# Shaping a nanobody interface against a DUF3168 protein

A histidine stands out from a strand of the target, a DUF3168 domain-containing protein from Selenomonadaceae, with an arginine beside it and hydrophobic side chains and an aspartate-rich loop nearby. The binder is a nanobody, and each step changes the best design so far, called the incumbent. Every structure and binding outcome here comes from computational prediction rather than measurement.

Target sequence: MSVLSEVYQSLKASADVTSLLAEGRKSIYHGWSKDAGSYPVLIYGIAADVPHITADNREVSHFVTIRIHIVTKNGAFTKLFHAVNAAMVNLGYMRKMCNEVNDDDLRIMICDYTISKKVEE

Starting nanobody: QVQLQESGGGLVQAGGSLRLSCAASGTVIWSATVGWYRQAPGKEREFVATITFLGRTKYADSVKGRFTISRDNAKNTVYLQMNSLKPEDTAVYYCAVYEYPVFGSSGIYTYWGQGTQVTVSS

Numbering runs sequentially along each chain and follows no antibody scheme.

## The CDR3 loop

Step 1 changes tyrosine 100 to phenylalanine and serine 106 to aspartate. The tyrosine rests on target Val101 and Ile110, while the serine has no lasting contact. Predicted affinity holds steady, and the starting design remains the incumbent. Phe100 keeps both partners, adds target Met97 and hydrogen-bonds through its backbone to target Arg67, while Asp106 stays free. The tyrosine hydroxyl therefore seems dispensable.

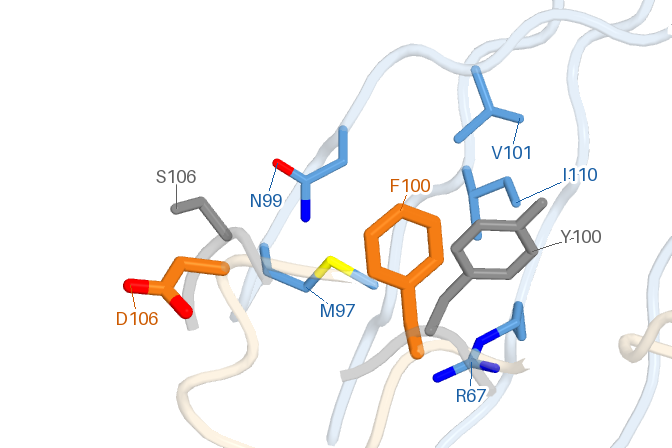
Tyrosine 100 to phenylalanine and serine 106 to aspartate, with old side chains gray, new ones orange and target residues, including Arg67, Val101 and Ile110, blue. Each close-up shows one of several predicted models, with close polar atoms joined by dashes; the text goes by what most predictions agree on, which may be fewer bonds.

Step 2 changes serine 105 to threonine and isoleucine 108 to lysine, at positions without steady target contact. The complex is expected to form about as readily, so the incumbent stays. Neither new residue engages the target, which probably explains the indifference.

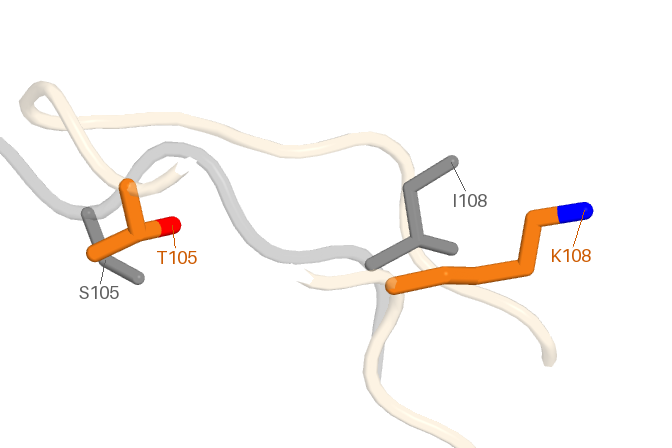
Serine 105 to threonine and isoleucine 108 to lysine, with the old binder laid onto the new pose.

## The acidic loop and neighboring strands

Step 3 changes arginine 56 to serine in CDR2 and valine 102 to isoleucine in CDR3. The arginine forms a salt bridge with target Asp105, hydrogen-bonds to the Asp103 backbone and leans on Leu106; the valine grazes target Met97. In the model, this pair impairs binding and is dropped. Ser56 offers only a hydrogen bond to target Asp104, Ile102 meets target Ala47, and binder Asn73 loses its bond to target Gly31. Removing a positive charge beside the acidic loop is a likely cost.

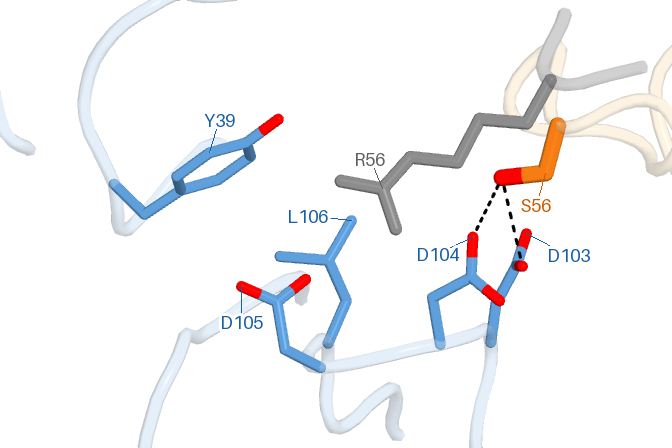
Arginine 56 to serine, beside target Asp103, Asp104, Asp105 and Leu106.

Step 4 changes valine 28 to tyrosine in CDR1, phenylalanine 53 to leucine in CDR2 and valine 102 to threonine. Val28 lies against target Ala47, Phe53 against target His69 and Ile108, and Val102 just reaches target Met97. Predicted binding improves, and this design becomes the incumbent.

Tyr28 spans target Ile46 and Ala47. Leu53 keeps target His69 and gains a backbone hydrogen bond to Ser33, while neighboring binder Leu54 settles onto target Leu106 and Ile108. Thr102 contacts target Met97 and hydrogen-bonds to Asp112. Broader packing and new polar bonds may both help, but no single change can take the credit.

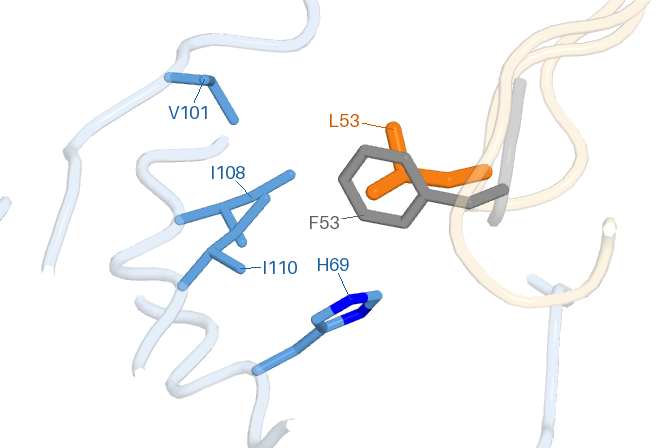
Phenylalanine 53 to leucine, with target His69, Val101, Ile108 and Ile110.

Step 5 changes arginine 56 to lysine and serine 105 to threonine. The arginine now pairs with target Asp35, Asp104 and Asp105 and still bonds to the Asp103 backbone; the serine brushes target Asn99. Modeled target engagement falls below the incumbent's, and neither change is kept. Lys56 touches target Asp103 but retains only the Asp105 salt bridge, and Thr105 sits free. Since that threonine is tolerated in step 2, lysine is the likelier cause, perhaps because its amine cannot span as many partners as a guanidinium group.

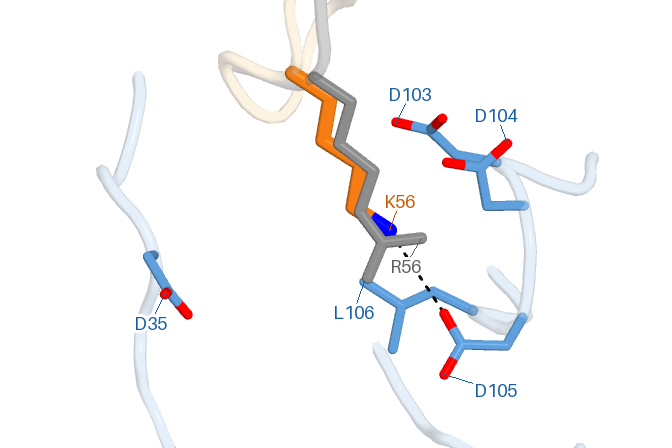
Arginine 56 to lysine, among target Asp35, Asp103, Asp104 and Asp105.

## CDR1 and CDR2 across the sheet

Step 6 changes tyrosine 28 to valine, leucine 53 to alanine and arginine 56 to tyrosine. On the target, the old residues respectively touch Ile46 and Ala47, Ser33 and His69, and the aspartate cluster. Predicted affinity drops sharply, and the incumbent stands. No reliable pose emerges, so contacts cannot explain the result, though lost charge and smaller packing groups are plausible causes.

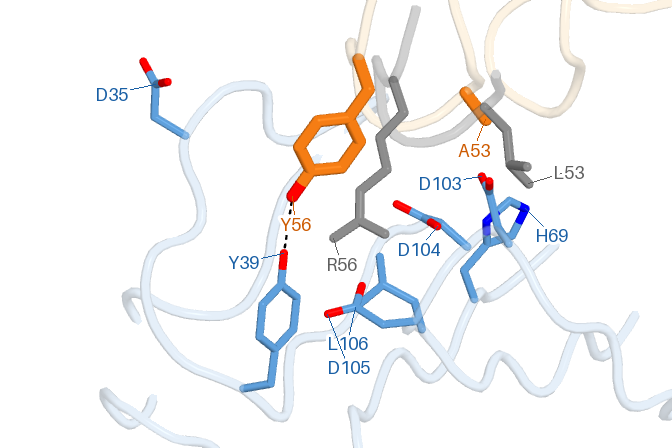
Arginine 56 to tyrosine and leucine 53 to alanine, with target Asp35, His69 and Asp103 to Leu106.

Step 7 changes tyrosine 28 to valine, tryptophan 30 to glutamate and threonine 52 to histidine. Tyr28 covers target Ile46 and Ala47, and Thr52 hydrogen-bonds to target Asp103. Trp30 lies across target Gly31, Ile43 to Gly45, Arg67 and His69, bonding to the Ile46 backbone. The complex is predicted to form far less readily, and the changes are discarded. The binder cannot be placed with confidence. Replacing a broadly packed ring with a carboxylate is a natural suspect, but it is not tested alone.

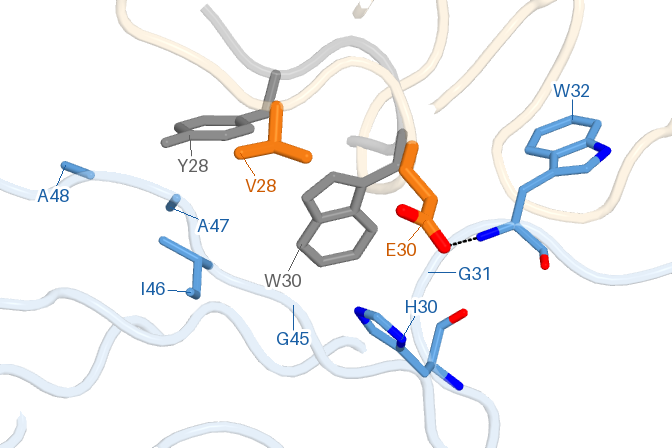
Tryptophan 30 to glutamate and tyrosine 28 to valine, near target Gly31, Gly45, Ile46 and Ala47.

Step 8 changes leucine 54 to tyrosine, arginine 56 to histidine and phenylalanine 103 to methionine. The leucine nestles among target Val71, Asp103, Leu106 and Ile108, the arginine bridges the aspartates, and the phenylalanine rests on target Met97. The modeled combination appears to impair binding severely and is set aside. Tyr54 adds contacts with target Ile43 and His69, His56 hydrogen-bonds to target Asp104 without any salt bridge, and Met103 has no steady partner. The extra packing apparently cannot offset the losses.

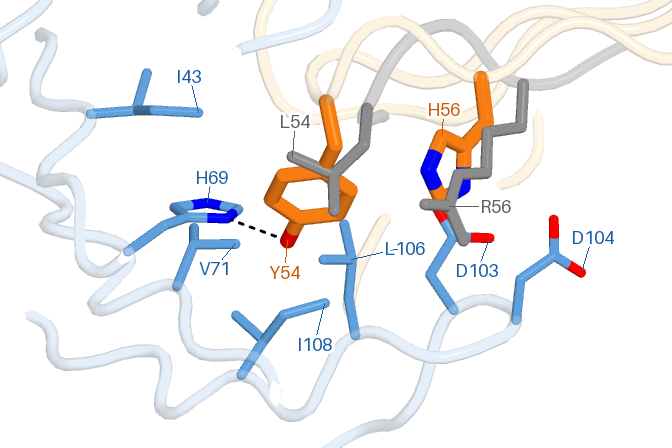
Leucine 54 to tyrosine and arginine 56 to histidine, with target Ile43, His69, Val71, Asp104 and Leu106.

Step 9 changes serine 31 to phenylalanine, leucine 53 to tyrosine and arginine 56 to valine. The serine hydrogen-bonds to target Arg67 and His69, the leucine sits against that histidine, and the arginine holds the acidic loop. Computed binding weakens greatly, leaving the incumbent in place. There is no trustworthy pose to inspect, so crowding around target His69 and lost salt bridges remain conjectures.

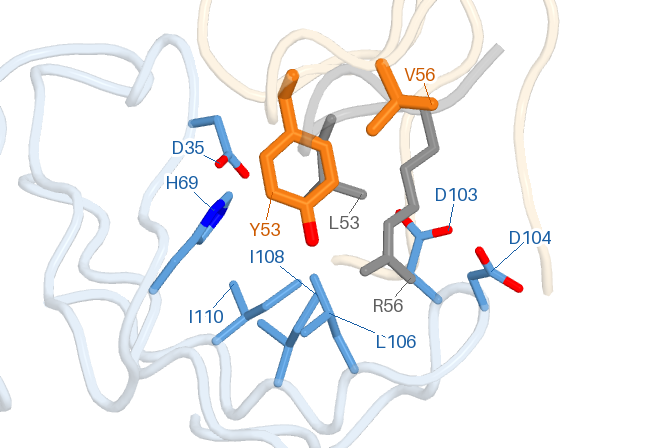
Leucine 53 to tyrosine and arginine 56 to valine, with target Asp35, His69, Asp104 and Ile108.

Step 10 changes tyrosine 28 to valine, leucine 53 to phenylalanine and threonine 102 to serine. Their target partners are, respectively, Ile46 and Ala47, Ser33 and His69, and Met97 and Asp112. Predicted engagement is reduced, and the incumbent stays. Val28 reaches only target Ala47, and Ser102 lacks the hydrogen bond to target Asp112. Phe53 regains target Ile108 while binder Leu54 loses it, along with target Leu106. This near reversal of step 4 supports those earlier changes as a group.

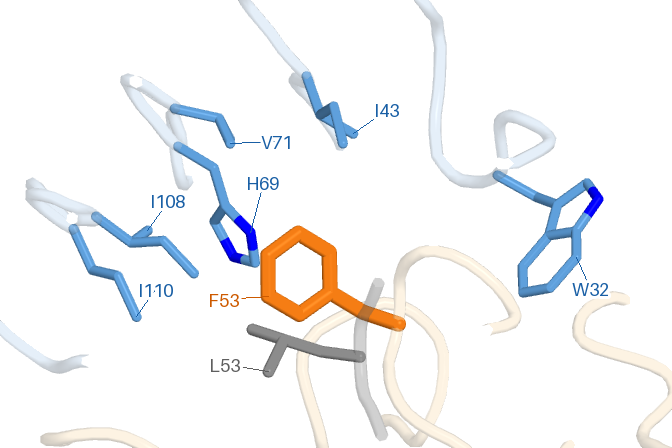
Leucine 53 to phenylalanine, with target His69, Val71, Ile108 and Ile110.

## Around target Arg67 and His69

Step 11 changes serine 31 to threonine and phenylalanine 103 to serine. Ser31 bonds to target Arg67 and His69, and Phe103 touches target Met97. Predicted affinity goes up, and both changes pass into the new incumbent. Thr31 preserves the hydrogen bonds and also presses against target Arg67, while Ser103 makes no lasting contact. Threonine's extra methyl group plausibly adds packing without sacrificing the hydroxyl, although the other change may contribute.

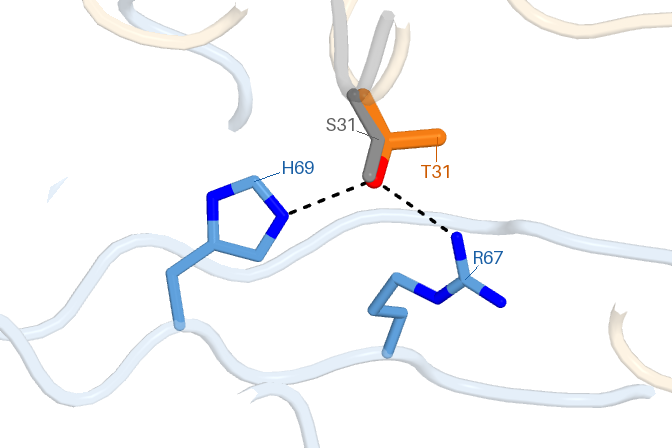
Serine 31 to threonine, beside target Arg67 and His69.

Step 12 changes tyrosine 28 to phenylalanine and threonine 31 to serine. The tyrosine lies on target Ile46 and Ala47, and the threonine engages target Arg67 and His69. The complex is expected to form less readily, so neither change is kept. Phe28 retains its partners and adds target Ala48, whereas Ser31 keeps the hydrogen bonds but loses the packing. This fits a role for the methyl group, without excluding one for the tyrosine hydroxyl.

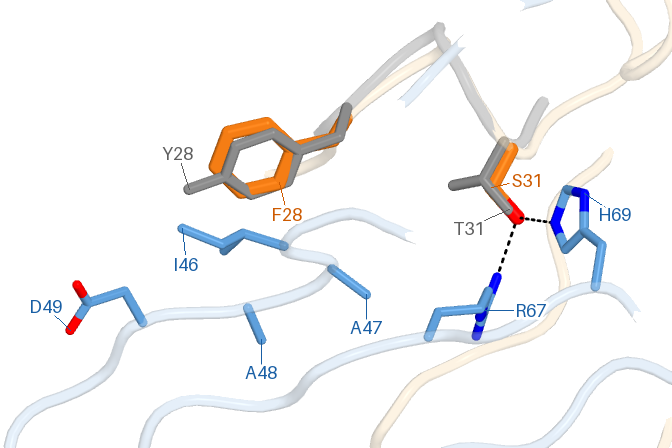
Tyrosine 28 to phenylalanine and threonine 31 to serine, with target Ile46 to Asp49, Arg67 and His69.

Step 13 changes threonine 31 to serine and threonine 33 to aspartate. The first contacts target Arg67 and His69; the second has no steady partner. The model indicates impaired binding, and the incumbent is retained. Ser31 again gives up packing against target Arg67, while Asp33 stays unengaged. The repeat strengthens the case for Thr31, though the added charge could also matter.

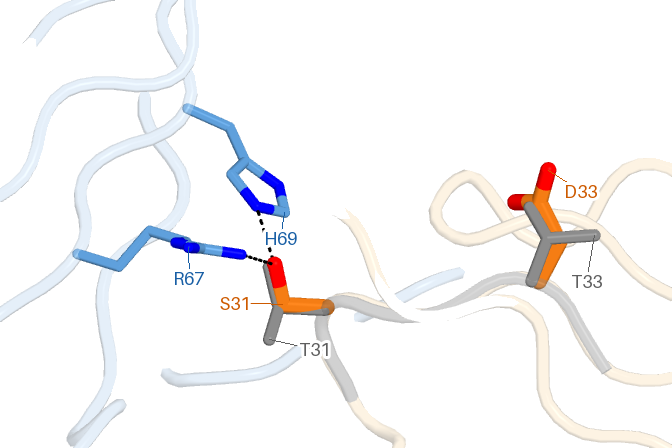
Threonine 31 to serine and threonine 33 to aspartate, with target Arg67 and His69.

## The hydrophobic patch at target Val71

Step 14 changes tyrosine 28 to isoleucine, threonine 31 to alanine and leucine 54 to isoleucine. Tyr28 covers target Ile46 and Ala47, Thr31 bonds to target Arg67 and His69, and Leu54 meets target Val71, Asp103, Leu106 and Ile108. Predicted binding weakens markedly, and the design is dropped. Ile28 keeps only target Ala47, and Ala31 scarcely reaches its former partners, while Ile54 retains the patch and adds target Ile43. The CDR1 losses, especially the hydrogen bonds, seem the likelier cause.

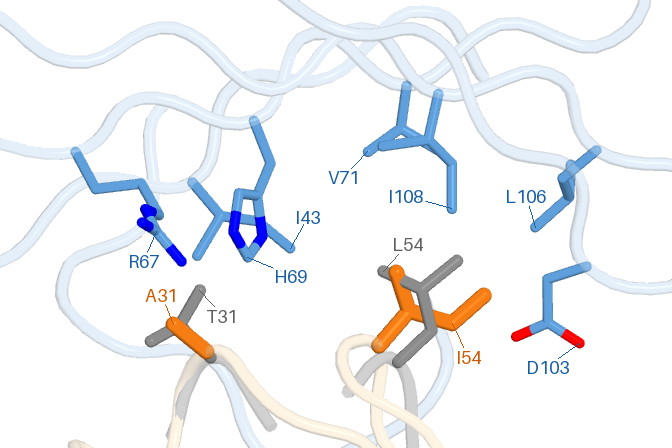
Leucine 54 to isoleucine and threonine 31 to alanine, with target Ile43, Arg67, His69, Val71 and Ile108.

Step 15 changes leucine 54 to asparagine and serine 106 to glycine. The leucine occupies that same patch, and the serine skims target Asn99. Computed engagement is comparable to that of the incumbent, which stays. Asn54 touches only target Leu106, Gly106 is free, and binder Arg56 loses its bond to the target Asp103 backbone. The contacts do not explain why this costs so little, but the result suggests that leucine's packing is not essential.

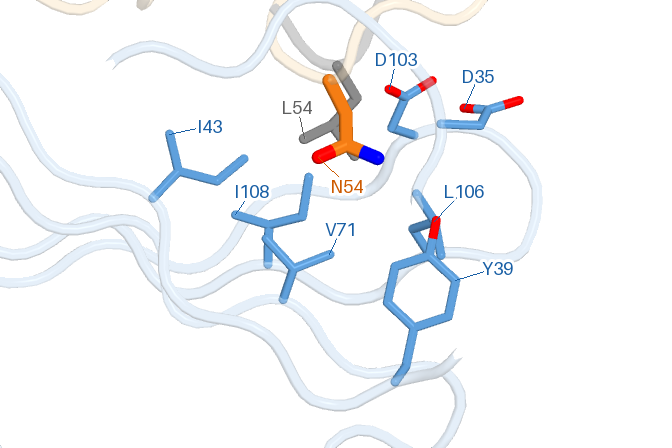
Leucine 54 to asparagine, with target Val71, Asp103, Leu106 and Ile108.

## The aromatic contacts of CDR1 and CDR3

Step 16 changes tryptophan 30 to asparagine, tyrosine 100 to tryptophan and proline 101 to asparagine. Trp30 covers target Gly31, Ile43 to Ile46, Arg67 and His69. Tyr100 rests on target Val101 and Ile110, and both it and Pro101 bond through their backbones to target Arg67. Predicted affinity falls steeply, and the incumbent stands. No dependable pose is available to explain this. Losing the indole at position 30 would fit step 7, but a disturbed CDR3 is also possible.

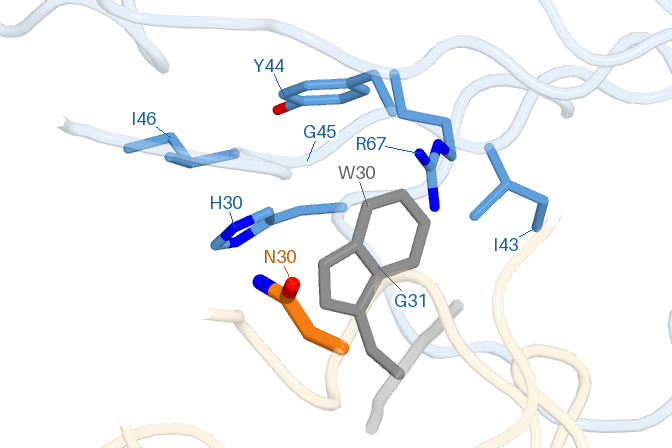
Tryptophan 30 to asparagine, with target Gly31, Ile43 to Ile46 and Arg67.

## The whole interface

The best design overall comes from step 11. It differs from the start by Tyr28, Thr31, Leu53, Thr102 and Ser103, and is predicted to bind better, with moderate confidence in the modeled interface.

Final nanobody: QVQLQESGGGLVQAGGSLRLSCAASGTYIWTATVGWYRQAPGKEREFVATITLLGRTKYADSVKGRFTISRDNAKNTVYLQMNSLKPEDTAVYYCAVYEYPTSGSSGIYTYWGQGTQVTVSS

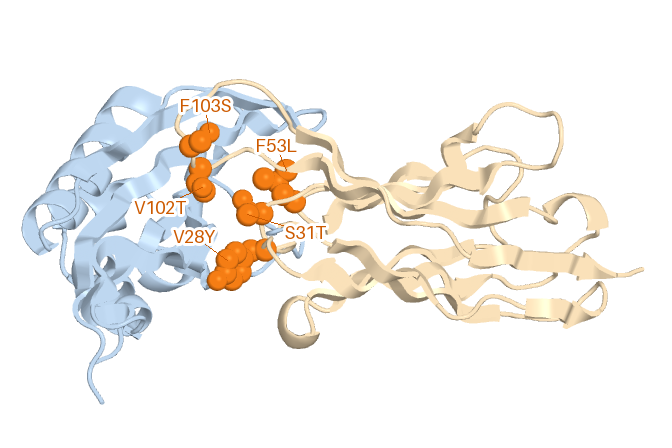
The final complex, with the target pale blue, the binder pale orange and side chains that differ from the start shown as orange spheres.

In CDR1, the predictions favor a tryptophan at position 30 lying across the strand around target Gly45, and a tyrosine at 28 covering target Ile46 and Ala47. Position 31 suits a small hydroxyl-bearing side chain, preferably threonine, against target Arg67 and His69. In CDR2, they favor arginine at 56 facing the target's aspartates, with binder Thr52 and Lys58 also contacting that loop. Binder Leu53 and Thr102 are favored as a set with Tyr28, and either tyrosine or phenylalanine at 100 appears to serve over target Val101 and Ile110.

Binder positions 105, 106 and 108 tolerate the changes tried, and 54 accepts asparagine. The predictions argue against replacing Arg56, even with lysine, against exchanging Trp30 for a smaller polar residue, and against removing the hydroxyl at 31. Each of these preferences is inferred from changes made in combination.